# A minibinder on the loops and helices of a BspA family protein

The surface that the binder covers belongs to a BspA family leucine-rich repeat surface protein from Helicobacter. Part of it consists of loops that expose backbone groups and aromatic rings, and beside these lies a largely hydrophobic helical patch. The binder, an 85-residue minibinder, meets this surface with its second and fourth helices.

Target sequence: MGDIDVSAVTDMGELFERSKRTDFSGIESWDASQVTDVSSMFFRAEFFNTDISKWNVSNVKNMSRMFSWATSFNQPLESWDISKVENMDSMFYGAESFSQMLDSWNLSVEKLKKYFEKHDDF

Starting binder sequence: ERERLNREVDEILRKMEKAESESELASLFIHLSNRLVVMLKRGIKFDFDEIERRLRKMAEENPSFVELVELMIQLIKKMIEKASQ

Backbone model:
């Protein structure tokens, strides 16, 4: 997928939702700089674990459920600029392999309250 | 997997006991909550009383964590309650 030009894409919501793909090769190099919505992009993409740490997500506003139940996902995201993110509700809920630190994201009591508010789908 | 998940919970709690900031503790709680929800979904038991005891000890040792610890305990109780419905 590395030859797919996504540089003009603004909405990647649900793009790989429930994907059974085991090979996401090439998306590491995608230009996400114009993307504003990645909600549920990898929701239940159970085999997804491609290193997307180099994505420019600085214009993203909605990351809700982006990796929810992406059970194989464990890639570093600390370098992501999340300053414009308004919604990260349930972003990693059920992502049982996820173990990367996010302390540069300055998570707060209020952000955690909101993050867990909509954990209704078990 | 039962033994693996319980070991992972213990490892995460040990890291939380060493956390130096609210942001670090909150990040580790996301890891913890992911393991607990998977265990609840799969019917794998964990010792909530022990988890609560360890979390409250963190607040005793660092009073700036009190609000976050109370929230974490409340959220785990909600997860357990929902799983029983």
């Amino acid at each position: 997928m590395g030859d797919i030009d996504v540089s003009a894409v603004t909405d990647m919501g649900e793009l790989f939702e429930r994907s059974k793909r085991t090979d996401f090769s090439g998306i590491e190099s995608w230009d996400a700089s114009q993307v504003t919505d990645v909600s549920s992009m990898f929701f239940r993409a159970e085999f997804f674990n491609t290193d997307i740490s180099k994505w420019n997500v600085s214009n993203v506003k909605n990351m809700s459920r982006m990796f929810s139940w992406a059970t194989s996902f464990n890639q570093p995201l600390e370098s992501w600029d999340i300053s414009k993110v308004e919604n990260m509700d349930s972003m990693f809920y059920g992502a049982e392999s996820f173990s990367q630190m996010l302390d540069s994201w300055n998570l707060s009591v209020e952000k955690l309250k909101k993050y867990f508010e909509k954990h209704d789908d078990f | 997997e039962r033994e693996r998940l319980n070991r992972e919970v213990d490892e995460i709690l040990r890291k939380m006991e060493k956390a130096e900031s609210e942001s670090e503790l909150a990040s580790l709680f996301i890891h913890l909550s992911n393991r607990l929800v998977v265990m609840l979904k799969r019917g794998i038991k964990f010792d909530f009383d022990e988890i609560e005891r360890r979390l409250r000890k963190m607040a005793e040792e660092n009073p700036s964590f009190v609000e976050l610890v109370e929230l974490m305990i409340q959220l785990i109780k909600k997860m357990i309650e929902k799983a029983s419905q």

Binder helix 2 runs along the target loop from F92 to L107 and also reaches W69 and F122. Together with helix 4, it covers the target's helical patch around V109, L112 and F116. All structures and binding outcomes here are a computer model's predictions, not measurements. Each trial makes one edit to the running best, which at first is the starting design.

## The contact face of helix 2

Trial 1 makes V37G, at a binder valine that rests against target W69, Y93 and F122. For this mutant, predicted target binding is diminished. Glycine only grazes F122, and nearby binder N34 loses its hold on target G94 and A95. The likely cost is the loss of a hydrophobic side chain among aromatic rings, perhaps compounded by glycine's tendency to loosen a helix.

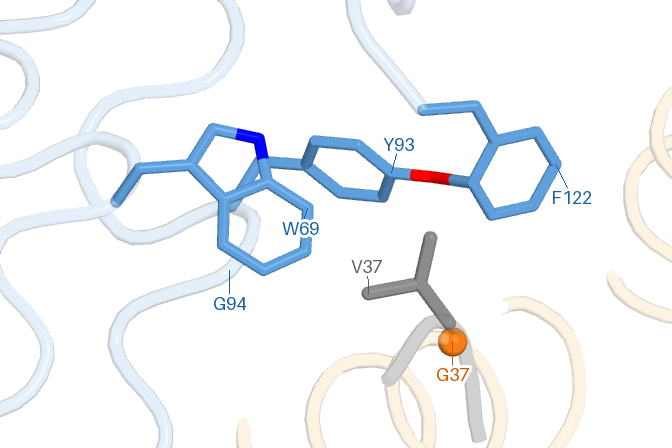
V37G near target W69, Y93, G94 and F122, with the old side chain in gray, the new residue in orange and target residues in blue. Dashes in these pictures mark polar contacts in a single prediction; the discussion ignores those that don't recur across predictions.

Trial 2 makes A26I, where the binder's alanine sits against target L107 and L112. With A26I applied, binding is expected to be roughly maintained. Isoleucine keeps both leucines and reaches target S108, but its neighbors shift: binder L75 replaces I30 against L112, and binder S23 loses its hydrogen bond to the L107 backbone. Gains and losses seem to cancel, and alanine stays.

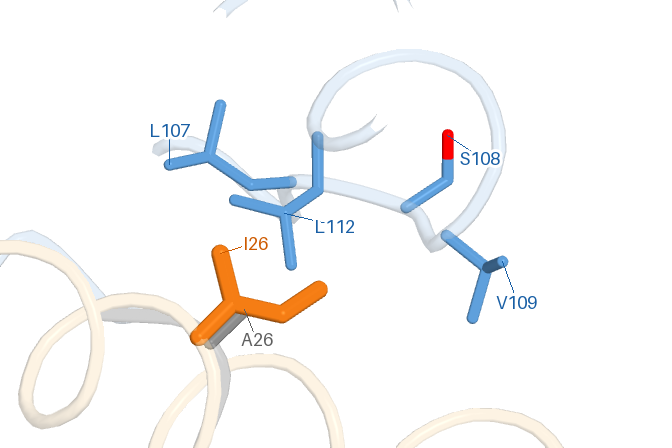
A26I beside target L107, S108, V109 and L112.

Trial 3 makes S33I, at a serine lying against target F116. The S33I variant is predicted to engage the target far less strongly than the running best does. Isoleucine still meets F116, and the only contact lost is the packing of binder H31 against target Q100, which hardly explains so large a drop. A bulky, branched side chain may simply fit poorly this close to the ring.

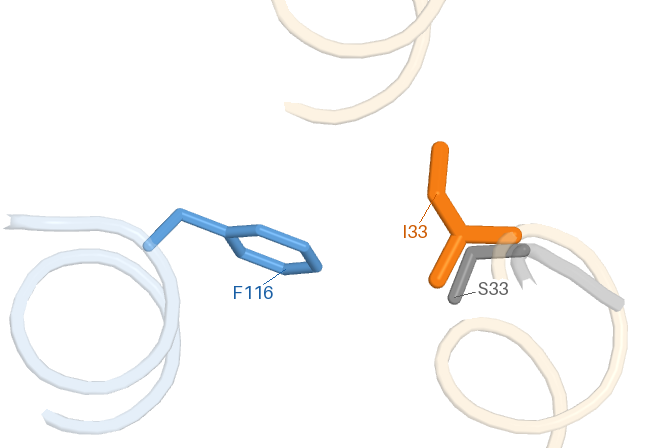
S33I beside target F116.

Trial 4 makes H31T. The histidine lies along target F98, S99 and Q100 and hydrogen-bonds to the Q100 backbone. In this mutant, modelled binding is essentially preserved. Threonine retains only S99, and binder N34 lets go of target G94 and A95, while binder M79 gains target F116. That hydrophobic contact may offset the losses, or histidine may contribute less than its contacts suggest. The edit is not kept.

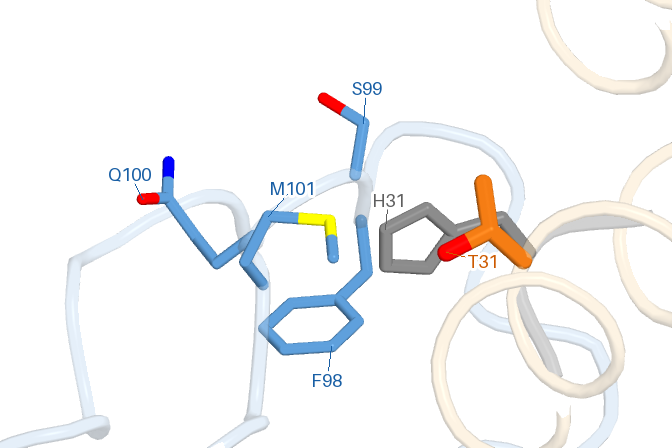
H31T beside target F98, S99, Q100 and M101.

## Helix 3, behind the interface

Trial 5 makes E52K, reversing the charge of a binder residue that has no lasting contact with the target. With E52K applied, predicted binding is about the same. Lysine finds no partner on the target either, which probably explains the indifference, and the running best stands.

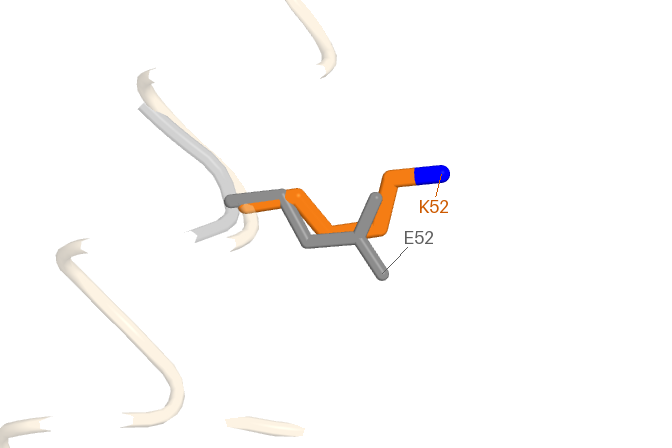
E52K on helix 3, with no target residue near enough to show.

## Around target V109 and L112

Trial 6 makes E67L on helix 4, where glutamate touches target V109 and lies near the like charge of target E110. The variant is computed to engage the target about as strongly as the running best does. Leucine removes the charge but only brushes V109, and binder V37 slips off target W69. Any relief from repulsion is plausibly offset by poorer packing, and glutamate remains.

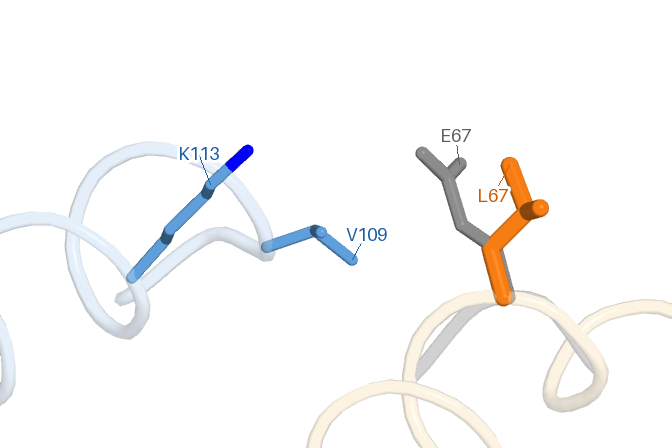
E67L beside target V109 and K113.

Trial 7 makes A26V, again at the alanine facing target L107 and L112. The mutant's predicted binding is diminished, so the edit is dropped. Valine contacts both leucines, but binder I30 loses L112, and binder S23 loses hydrogen bonds to the backbone of target D103 and L107. Size or branching alone cannot be the cause, since isoleucine is tolerated. The difference may be that isoleucine reaches S108 and spares the bond to D103.

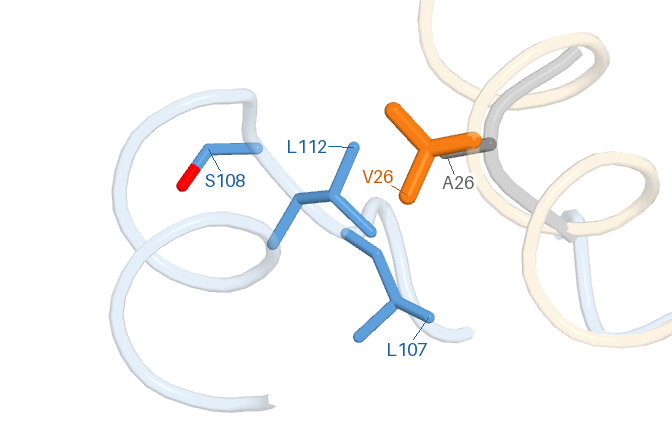
A26V beside target L107, S108 and L112.

Trial 8 makes L68K, at a leucine that leans on target V109. With L68K applied, binding is expected to hold roughly steady. Lysine lies across target S108, V109 and L112, its long hydrocarbon stem apparently standing in for leucine. Binder S23 gives up its bonds to target D103 and L107 but forms another with N106, while binder S27 takes up the D103 backbone. The exchange looks even, and leucine stays.

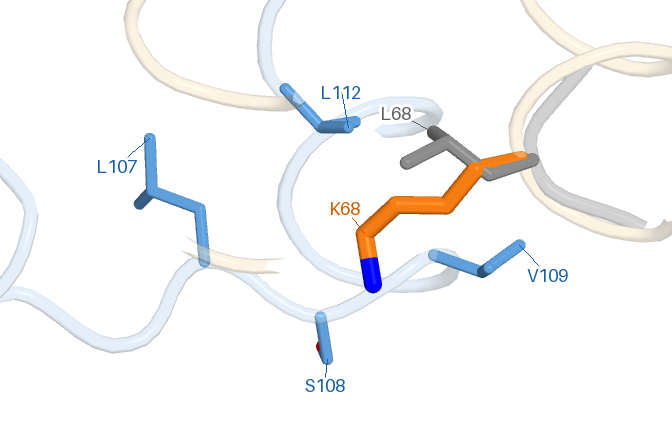
L68K beside target L107, S108, V109 and L112.

## The loop at target S99 and the ring of F116

Trial 9 makes H31Q, replacing the histidine that covers target F98, S99 and Q100 and bonds to the Q100 backbone. The H31Q variant is predicted to engage the target more strongly than the running best does, and it takes that design's place. Glutamine hydrogen-bonds to the backbone of both S99 and Q100. Elsewhere, binder E24 and V38 settle against target M101 and G94 respectively, while binder N34 loses its bond to G94 and V37 loses target W69. A flexible amide probably suits this exposed backbone better than a rigid ring or the shorter threonine.

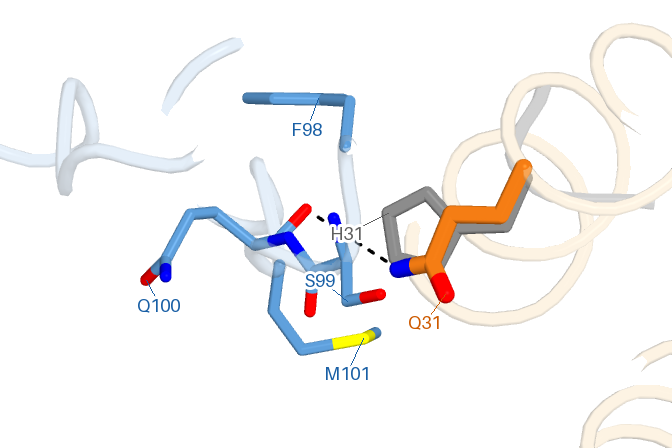
H31Q beside target F98, S99, Q100 and M101.

Trial 10 makes L75V, shortening a helix 4 side chain that contacts target F116. For this mutant, computed binding is enhanced, and L75V is carried forward with H31Q. Valine still meets F116. Binder N34 regains its bond to target G94, although binder Q31 loses its bond to target S99 and binder L71 leaves target V109. The smaller side chain may let the helices seat more comfortably around F116, but the contacts do not establish this.

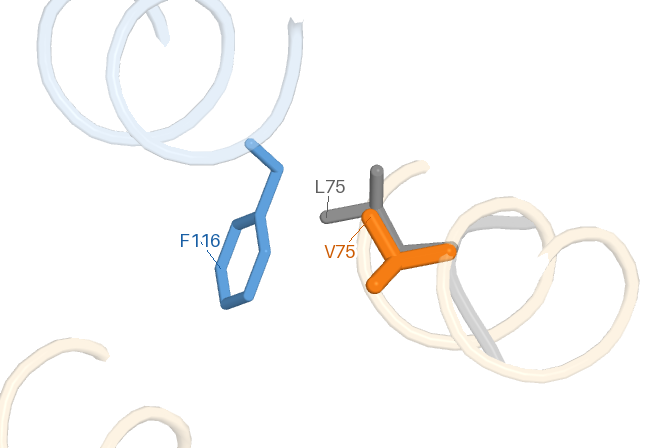
L75V beside target F116.

## The periphery and the rim at target M101

Trial 11 makes R56L, at a helix 3 arginine without a stable target contact. With R56L applied, modelled binding is about unchanged. Leucine also stays clear of the target, so the position probably matters little to recognition, and arginine is retained.

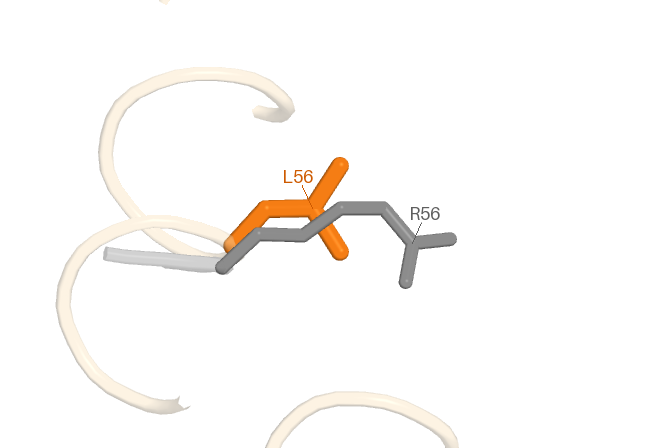
R56L on helix 3, with no target residue within drawing range.

Trial 12 makes E24Q, at a glutamate that in the running best only skims target M101 and D103. The variant is predicted to engage the target about as strongly as the running best does. Glutamine sits more firmly on M101, and binder Q31 recovers its bond to target S99. These additions appear to be worth little, and the edit is set aside.

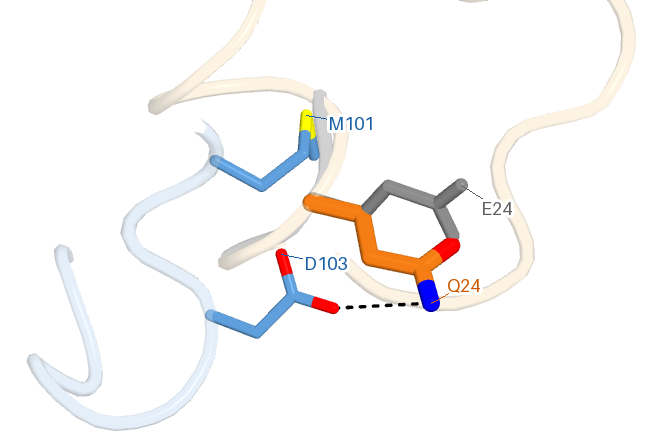
E24Q beside target M101 and D103.

Trial 13 makes E24V, at the same glutamate on the fringe of target M101 and D103. The mutant's predicted binding is largely preserved. Valine touches both just as lightly, and a few contacts shift elsewhere. Since acid, amide and hydrocarbon fare alike, this position seems too peripheral to discriminate, and glutamate stays.

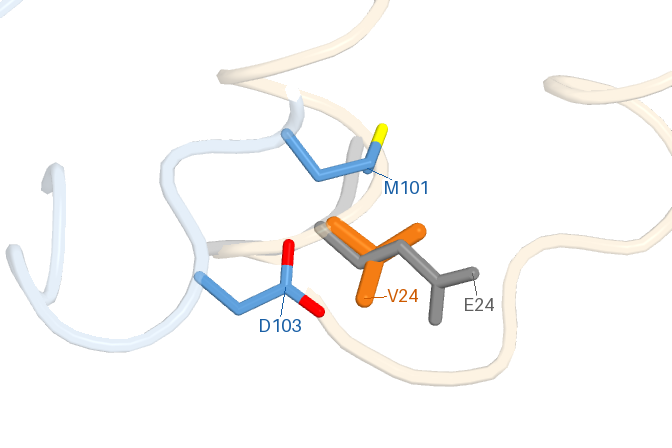
E24V beside target M101 and D103.

## Helix 2 and the target's aromatic residues

Trial 14 makes L40F, at a leucine that has no persistent contact with the target. With L40F applied, binding is expected to be reduced, and leucine is kept. Phenylalanine forms no lasting contact either, so the contacts leave the result unexplained. The larger ring might disturb the binder's own packing.

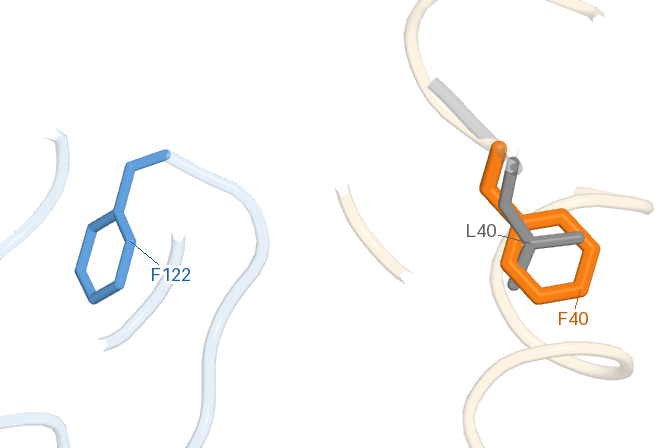
L40F near target F122.

Trial 15 makes F29R, where the binder's ring lies against target F116. The F29R variant is predicted to engage the target far less strongly than the running best does, and it is discarded. The model cannot place it on the target with confidence, so no new contacts can be assigned. Probably the edit both removes an aromatic pairing and puts a charge on a hydrophobic patch, where shedding water is costly.

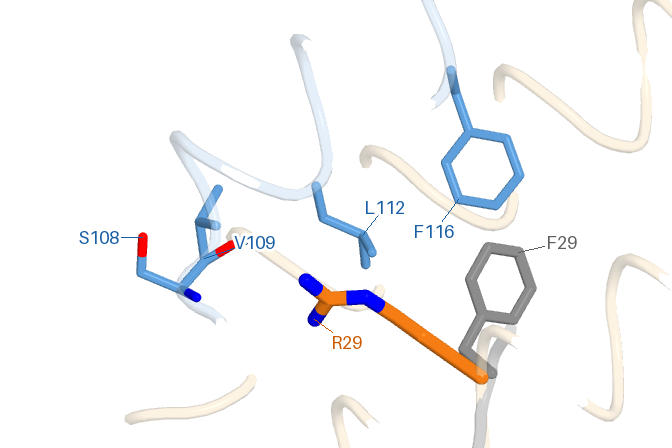
F29R, with the variant overlaid on the earlier design's pose, near target S108, V109, L112 and F116.

Trial 16 makes N34A. The asparagine hydrogen-bonds to the backbone of target F92, G94 and A95 and rests against A95. For this mutant, predicted binding is enhanced, and the edit is kept. Alanine retains only the packing against A95, but three other binder residues gain packing contacts: Q31 with target F98, R35 with target E96, and M79 with target Y93. A small, helix-favoring residue may allow a closer fit, and asparagine's hydrogen bonds may not repay the cost of burying its amide.

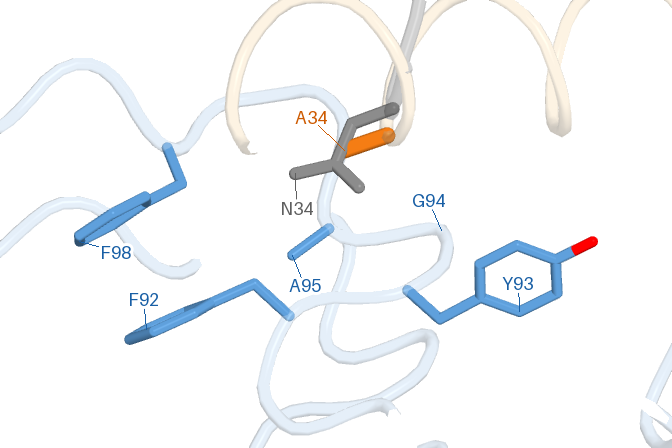
N34A beside target F92, Y93, G94, A95 and F98.

## The interface as a whole

The best design overall combines H31Q, L75V and N34A. Its modelled interface is confident, and its predicted binding is far better than that of the starting design.

Final binder sequence: ERERLNREVDEILRKMEKAESESELASLFIQLSARLVVMLKRGIKFDFDEIERRLRKMAEENPSFVELVELMIQVIKKMIEKASQ

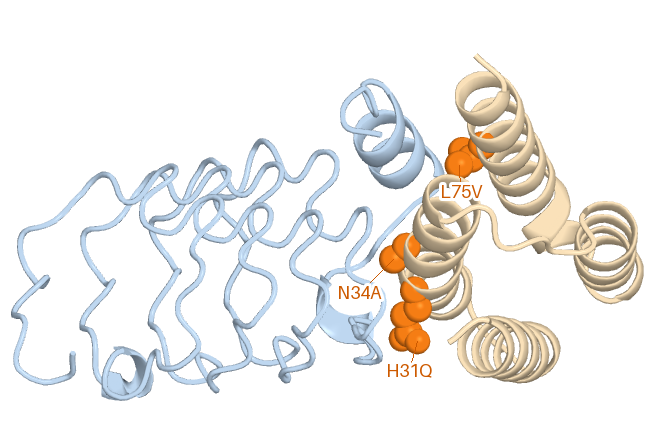
The final complex, with the target in pale blue, the binder in pale orange and the side chains that differ from the start as orange spheres.

The predictions favor a binder whose helix 2 pairs polar groups with the target's loop backbone and hydrophobic groups with its rings. Along the loop, they prefer glutamine at binder position 31 and alanine at 34. Binder S23, S27 and R35 add hydrogen bonds to that backbone, and R4 and R42 form salt bridges with target E96, although no trial tests these. Around target F116, the favored binder residues are an aromatic F29, a small S33 and a compact, hydrophobic V75, while binder V37 supplies hydrophobic contact to target W69, Y93 and F122.

The predictions disfavor arginine at binder position 29 and isoleucine at 33 most strongly, followed by glycine at 37, valine at 26 and phenylalanine at 40. Positions 24, 52, 56, 67 and 68 accept the edits tried without clear gain. On this surface, predicted binding appears to depend more on how well a side chain fits its site than on how many contacts it makes.